Reshaping a minibinder against a WxL domain-containing protein

The target is a bacterial WxL domain-containing protein, possibly a single domain of it. Its site consists mainly of strands, including those near both ends of the chain, and adjoining loops.

Target sequence: MDVHAVIPYAATFRCLALSLALALLAEPAAAQSCSAPVPSGSCPVNTSATLTVPDVMQLTLTSTSTALTAPAAAGYDAGFVANTGPTATVKSNRAWRLQISAAAATWTATNTQPGVNARPNKPAADLEWGTAVGGPFTALSVTPATAKSGSATAGTPTSIFFQTMYSWGLDTPGAYSLPVVFTLLAP

Starting minibinder, 68 residues: MGGLEDLDSELWEIIRSIFDKQFEALGPDAEKENVLIIFEVKFKGNNYSASIVRYAEEETLEVDIKEV

Predicted complex (target, then binder):
């Protein structure tokens, strides 16, 4: 199922309905004309080709779903399991920054076995991220962190690598998910 | 491709809540510029990718949601 929509989204209180007022203030430019007696000369009339180029940005992920590698005993003993995350590719006609965050402070945990409760408040910080295979890694949080920034680009990739923290005494059997949010904006 | 009326209202509330929290977390300067936010959610056993652009001048969201 694919959905596309455009909806209003005001970020702050406004006292005015600006869209209609702006349309009413836009007057057509007066037509230029000239005339000259034949055959006495030329009568040039000019127009101006104008364009306002807006901000244009695109963010593409190689995968919108990252299946984290399930821990085995070795992962619990090490305290973490690493896996490759998505590659985020930025196209932008202006300066940009790419940010990463968690959609929630804790993972959603669902029981998968009778009589076994999944860990109810696994912190988002148990998902760590970095831009290189071996790190450094940063704990994910609801506060956005900058993964990369740059000037205008026809395509700048950022590879994300994950490290998920596991504890024998805490991370019981269950289905765990944490939405990871990527944000592209101006510096 | 359909409109928002074709989307489960509970799924839309989840997606909208994630966007609103992320947009708020960006701080007050985010209102002045275009912002593109992408995330995935799991809902009723299916995965959905949401790609949302807020246009600062128009004060609109362009929302694209697809099952992945």
């Amino acid at each position: 199922m694919d959905v596309h929509a455009v909806i209003p989204y005001a970020a702050t209180f406004r006292c005015l309905a600006l869209s209609l007022a702006l349309a009413l203030l836009a007057e057509p430019a007066a037509a230029q004309s000239c005339s000259a007696p034949v055959p006495s000369g030329s009568c040039p009339v000019n127009t101006s080709a104008t364009l306002t180029v807006p901000d244009v940005m695109q963010l593409t992920l190689t995968s919108t779903s990252t299946a984290l590698t399930a821990p085995a005993a070795a992962g619990y003993d090490a305290g973490f399991v690493a896996n490759t995350g998505p590659t985020a590719t930025v196209k932008s006609n202006r300066a940009w920054r790419l940010q990463i965050s968690a959609a929630a402070a804790t993972w959603t945990a669902t029981n998968t076995q009778p009589g076994v409760n999944a860990r109810p408040n696994k912190p988002a910080a148990d998902l760590e991220w970095g831009t290189a295979v071996g790190g450094p890694f940063t704990a994910l949080s609801v506060t956005p962190a900058t993964a990369k920034s740059g000037s205008a680009t026809a395509g700048t990739p950022t590879s994300i690598f994950f490290q998920t923290m596991y504890s024998w005494g805490l991370d019981t059997p269950g289905a765990y998910s944490l939405p990871v949010v990527f944000t592209l904006l101006a510096p | 491709m359909g409109g928002l009326e074709d989307l489960d209202s509970e799924l839309w509330e989840i997606i909208r809540s994630i966007f609103d929290k992320q947009f708020e977390a960006l701080g007050p300067d985010a209102e002045k510029e275009n912002v593109l936010i992408i995330f995935e959610v799991k809902f009723k056993g299916n995965n959905y990718s949401a790609s949302i652009v807020r246009y600062a001048e128009e004060e609109t969201l362009e929302v694209d949601i697809k099952e992945v």

All structures and outcomes here are computed, not measured in an assay. Each round mutates the incumbent, the best binder so far. Target residues are marked as such; all others belong to the binder.

Round 1. What do L4Y and Q22N do, when loop residue Leu4 touches target Ala5 and Ile7, and helical Gln22 hydrogen-bonds to target Ser101 and Thr183?

Prediction: Binding is expected to be far worse, with no reliable placement of the binder. Asparagine's shorter reach or tyrosine's bulk could be responsible.

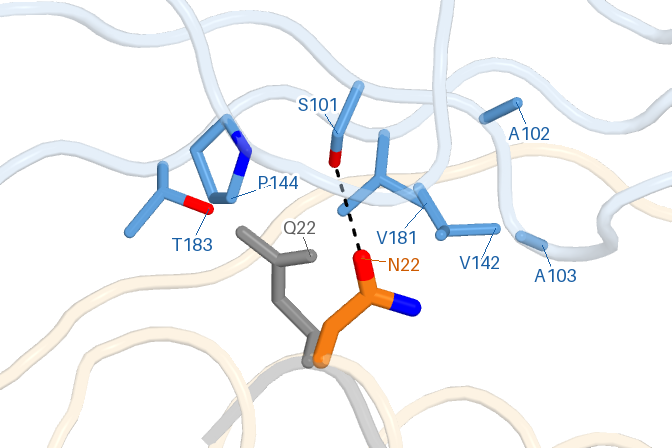
Q22N near target Ser101 and Thr183, with the old side chain gray, the new orange and target residues blue. Each close-up shows one of several predicted models, with close polar atoms joined by dashes; only those that persist from model to model count as bonds in the text.

Round 2. Loop residue Leu7 meets target Met1 and Val3, and first-strand Phe39 rests against target Val181. How do L7A and F39L fare?

Prediction: The pair is predicted to be very damaging, leaving the complex uncertain. Both side chains shrink, which may cost hydrophobic packing.

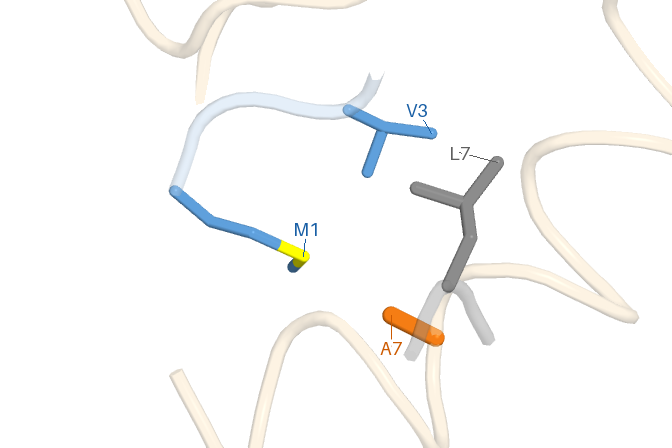
L7A overlaid on the earlier pose, beside target Met1 and Val3.

Round 3. Helical Ile18 touches target Ala103, while first-strand Glu40 contacts target Thr64 and hydrogen-bonds to target Ser65. What follows from I18L and E40K?

Prediction: The variant is predicted to bind much worse. No dependable structure emerges to distinguish the charge reversal from leucine's different branching.

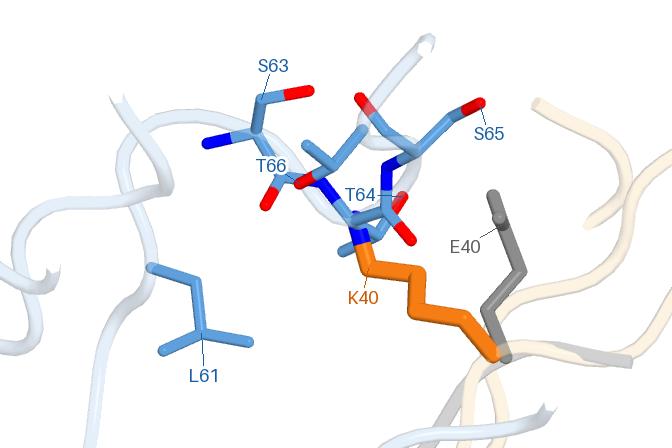
E40K overlaid on the earlier pose, near target Thr64 and Ser65.

Round 4. What about I18M, again beside target Ala103, with I65L, where the third strand pairs its backbone with target Val3?

Prediction: Modelled binding is worse, and the binder's position is unclear. Losing a strand-favoring, beta-branched residue at 65 may contribute.

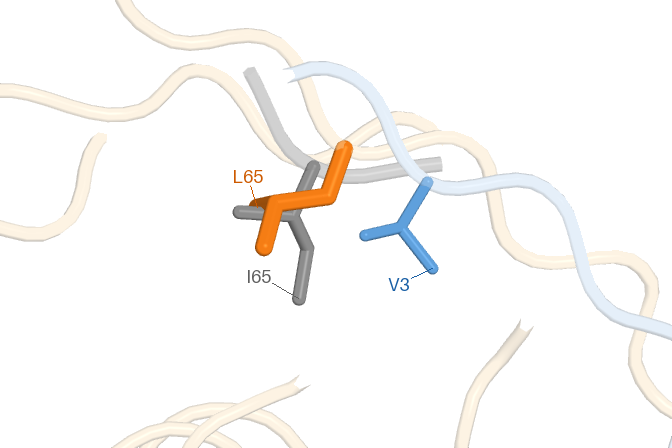
I65L beside target Val3.

Round 5. Gly2 makes backbone hydrogen bonds with target Asp2 and His4, and first-strand Ile38 lies against target Leu59 and Leu61. What comes of G2N and I38K?

Prediction: They are predicted to be severely damaging, and no trustworthy arrangement results. A charge facing the target's leucines is a plausible cause.

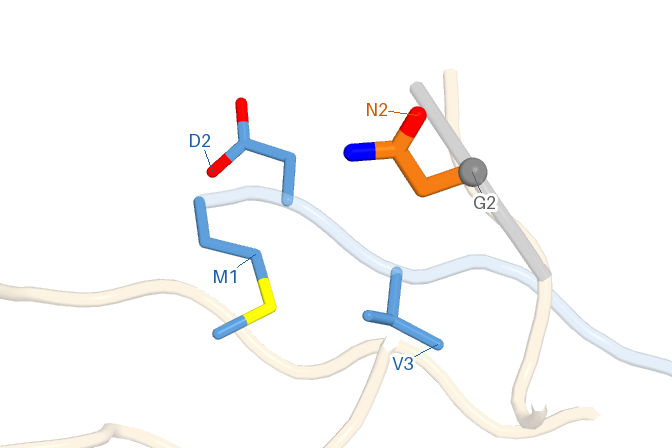
G2N overlaid on the earlier pose, near target Met1, Asp2 and Val3.

Round 6. In the binder's loops, Met1 touches target His4 and Glu33 touches target Ala186. How do M1Q and E33Q compare?

Prediction: This design is predicted to bind better and becomes the incumbent. Gln1 keeps the histidine contact, while Gln33 also reaches target Leu185 and hydrogen-bonds to the backbone of target Ala186. Its amide can donate a hydrogen bond where glutamate cannot, which may help, though neither mutation is tested alone.

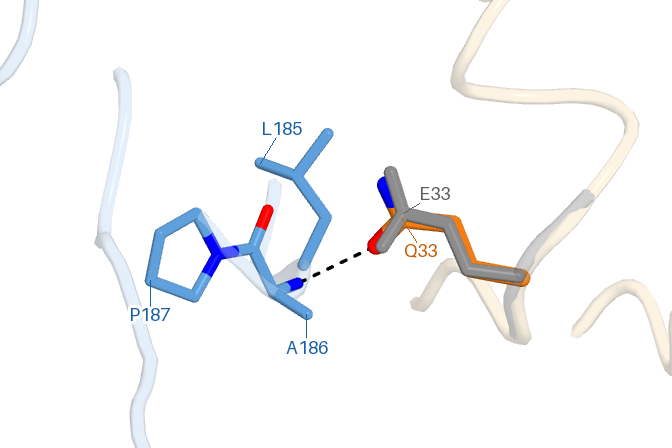
E33Q beside target Leu185, Ala186 and Pro187.

Round 7. Helical Phe23 leans on target Tyr9, and Gln33 bonds to target Ala186. What happens with F23L and Q33A?

Prediction: Far worse binding is predicted, without a reliable complex. Losing the aromatic ring, the amide or both could explain it.

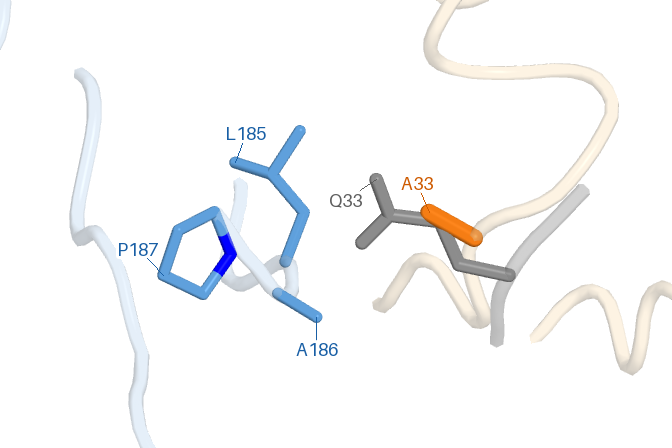
Q33A near target Leu185 and Ala186.

Round 8. What do Q1Y and E62Q change, given that both old residues touch target His4 and third-strand Glu62 also meets target Val6?

Prediction: They are predicted to be tolerated, and the incumbent stays. Those contacts persist and Tyr1 adds target Asp2, suggesting that the charge at 62 is dispensable.

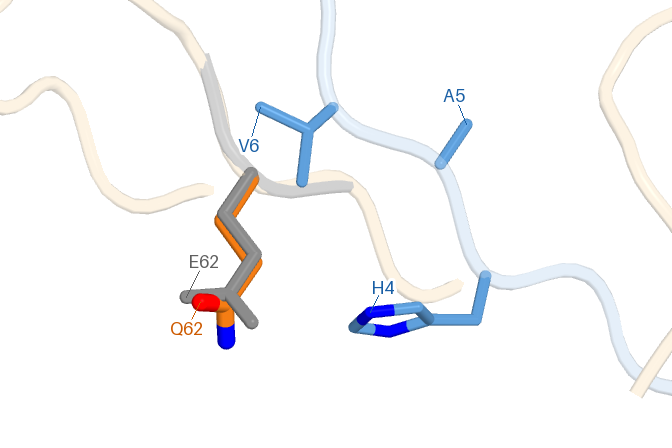
E62Q alongside target His4, Ala5 and Val6.

Round 9. First-strand Val35 only grazes target residues 183 to 185, while Glu40 bonds to the backbone of target Ser65. How do V35A and E40F fare?

Prediction: Binding is expected to be much worse, and placement is uncertain. Phenylalanine cannot make that hydrogen bond, and alanine may destabilize the strand, but the cause is unresolved.

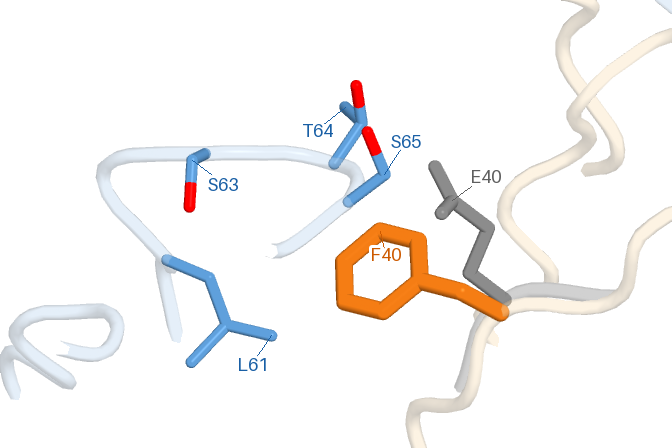
E40F near target Leu61, Thr64 and Ser65.

Round 10. Gly2 pairs with the backbone of target Asp2 and His4, and first-strand Ile37 touches target Thr183. What do G2K and I37M bring?

Prediction: The pair is predicted to be highly advantageous and joins the incumbent. Lys2 keeps the backbone bonds and adds contact with target Met1. Met37 spans target Val181 and Thr183, and Gln22 gains a hydrogen bond to the backbone of target Val142. The longer side chains probably cover more nonpolar surface, though their shares cannot be separated.

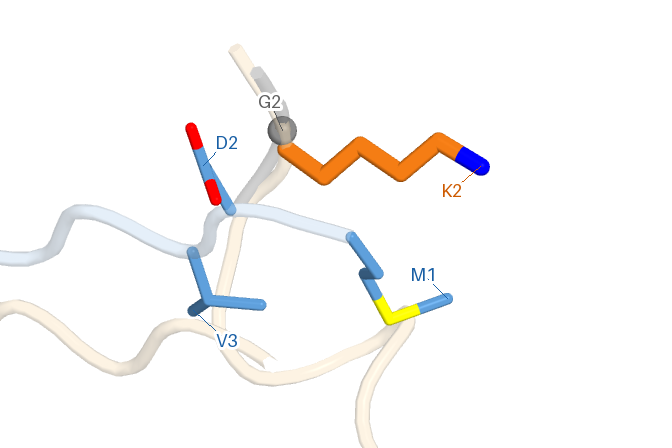
G2K beside target Met1, Asp2 and Val3.

Round 11. Helical Ala25 meets target Pro144, and third-strand Glu67 pairs its backbone with target Met1. What about A25L and E67K?

Prediction: Computed binding is about the same, so neither is kept. Leu25 touches target Val142 instead, and Lys67 retains the pairing, which needs no particular side-chain charge.

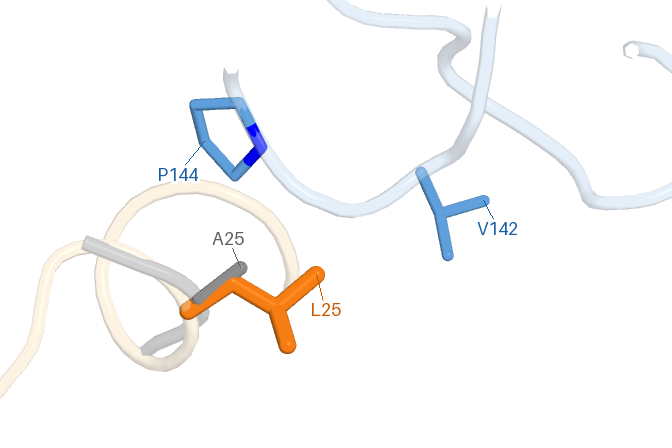
A25L near target Val142 and Pro144.

Round 12. Leu4 contacts target Ala5 and Ile7, while Gln22 now bonds to target Ser101 and the backbones of target Ala102 and Val142. What follows from L4F and Q22N?

Prediction: The variant is predicted to bind far worse. Phe4 loses target Ile7, and Asn22 keeps the serine bond but loses those to the backbone. As in round 1, an ill-fitting ring, a shortened amide or both may be at fault.

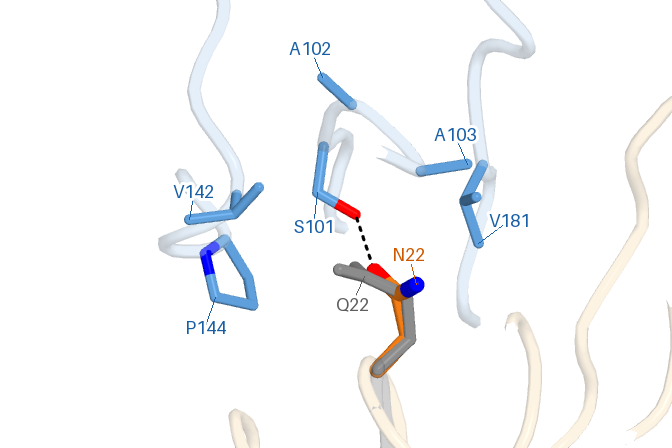
Q22N among target Ser101, Ala102, Val142 and Val181.

Round 13. Helical Glu13 has no consistent target partner, whereas Glu40 hydrogen-bonds to target Thr64 and Ser65. How do E13Q and E40S compare?

Prediction: They are predicted to be tolerated, leaving the incumbent in place. Ser40 bonds to the backbone of target Thr64, perhaps standing in for glutamate.

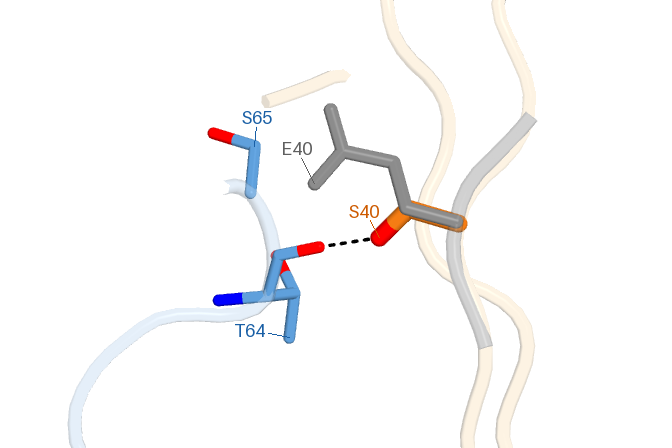
E40S beside target Thr64 and Ser65.

Round 14. What if E40Y, at that same target loop, accompanies R54W, where second-strand Arg54 touches target Tyr9 and bonds to its backbone?

Prediction: Little change in binding is expected, and the incumbent stands. Tyr40 reaches target Leu61 and bonds to the backbone of target Ser63, using a hydroxyl that phenylalanine lacks. Trp54 stays against target Tyr9 without the hydrogen bond, so gains and losses may cancel.

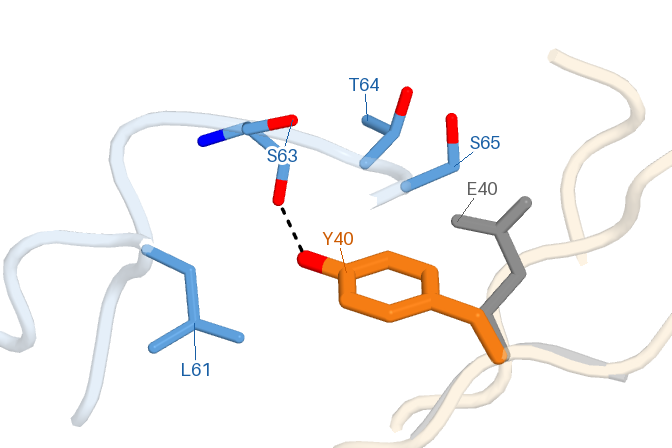
E40Y among target Leu61, Ser63, Thr64 and Ser65.

Round 15. Gln33 bonds to target Ala186, and its loop neighbor Asn34 brushes target Asp55 and Met57. What comes of Q33I and N34D?

Prediction: These are predicted to be damaging. Ile33 touches target Leu185 and Ala186 but loses the hydrogen bond, and Asp34 makes only faint contact. The lost donor fits rounds 6 and 7, although negative charge near target Asp55 could also matter.

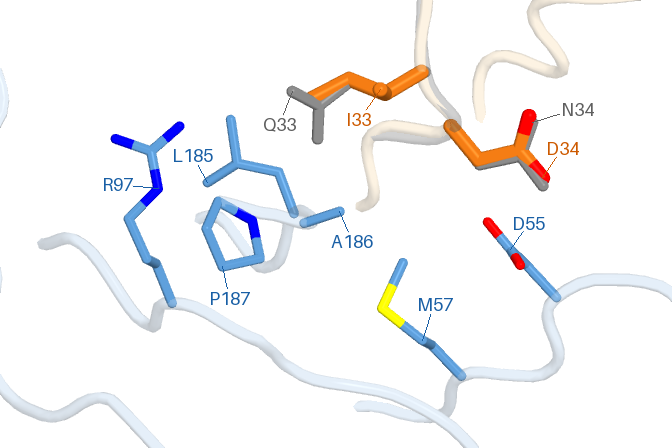
Q33I and N34D near target Asp55, Met57, Leu185 and Ala186.

Round 16. Loop residue Glu58 lacks a steady contact, and Glu67 pairs with target Met1. What do E58Y and E67D do?

Prediction: Modelled binding is essentially unchanged, and neither is adopted. Tyr58 finds no lasting partner. Asp67 adds a hydrogen bond to the backbone of target Met1, which Tyr48 now touches too, yet these contacts bring no evident benefit.

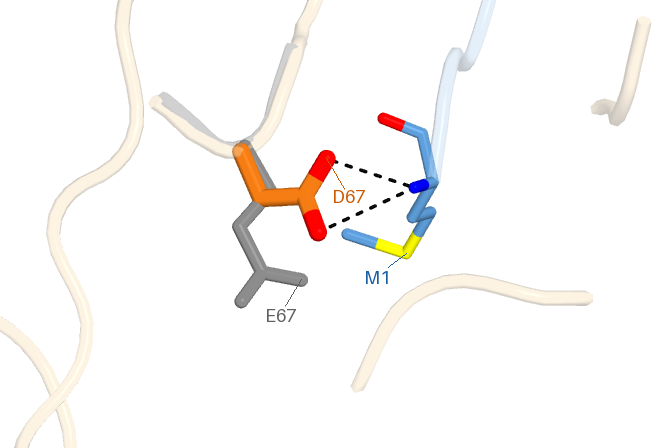
E67D beside target Met1.

Round 17. With Asn34 skimming target Asp55 and Met57, and Arg54 bonded to target Tyr9, how do N34L and R54V fare?

Prediction: This design is predicted to bind worse. Leu34 settles against target Asp55 and Met57, but Val54 scarcely reaches target Tyr9. Asp20 also loses its hydrogen bond to that tyrosine, and Leu26 leaves target Leu185. Since tryptophan is tolerated in round 14, position 54 may need size more than charge.

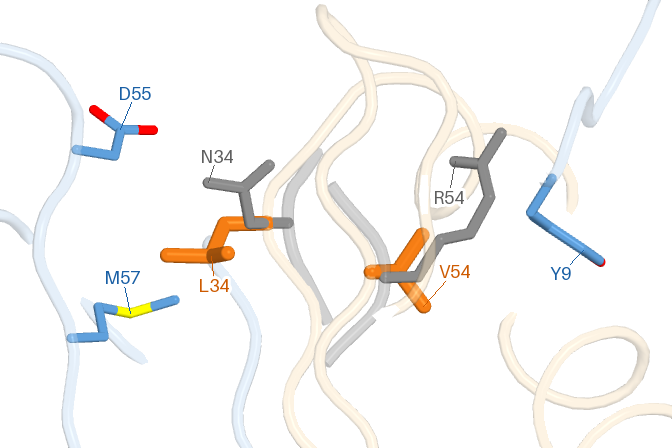
N34L and R54V with target Tyr9, Asp55 and Met57.

The best design overall comes from round 10. It carries M1Q, G2K, E33Q and I37M and is predicted to bind far better than the start.

Final sequence: QKGLEDLDSELWEIIRSIFDKQFEALGPDAEKQNVLMIFEVKFKGNNYSASIVRYAEEETLEVDIKEV

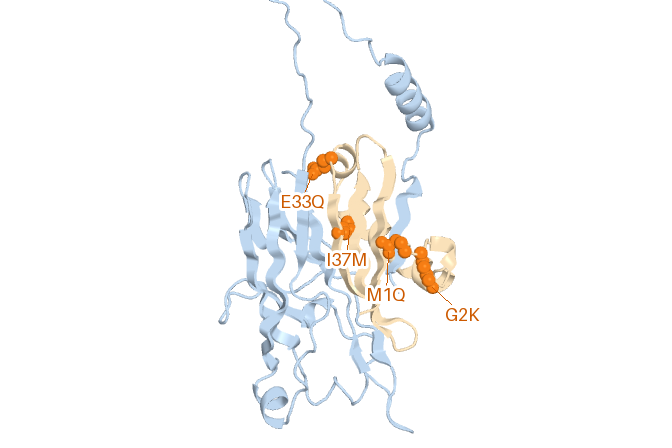
The final complex, target pale blue and binder pale orange, with side chains that differ from the start as orange spheres.

The predictions favor a binder that pairs backbones with both ends of the target: Leu36 and Ile38 with target Leu184 and Phe182, and the third strand with target residues 1 to 9. Around this, they favor nonpolar side chains at 4, 7 and 36 to 39, with Phe19, Asp20, Phe23 and a large residue at 54 surrounding target Tyr9. Glutamine appears to suit 22 and 33, where it reaches the target's backbone, and Lys2 with Met37 gives the largest predicted gain.

Positions 1, 13, 25, 58, 62 and 67 accept some variation, and 40 accepts glutamate, serine or tyrosine. Because the mutations come in pairs, the cautions are inferences: the predictions disfavor aromatics at 4 with asparagine at 22, smaller side chains at 7, 23, 35, 39 or 54, replacing Ile18 or Ile65, lysine at 38, lysine or phenylalanine at 40, and losing the hydrogen-bond donor at 33.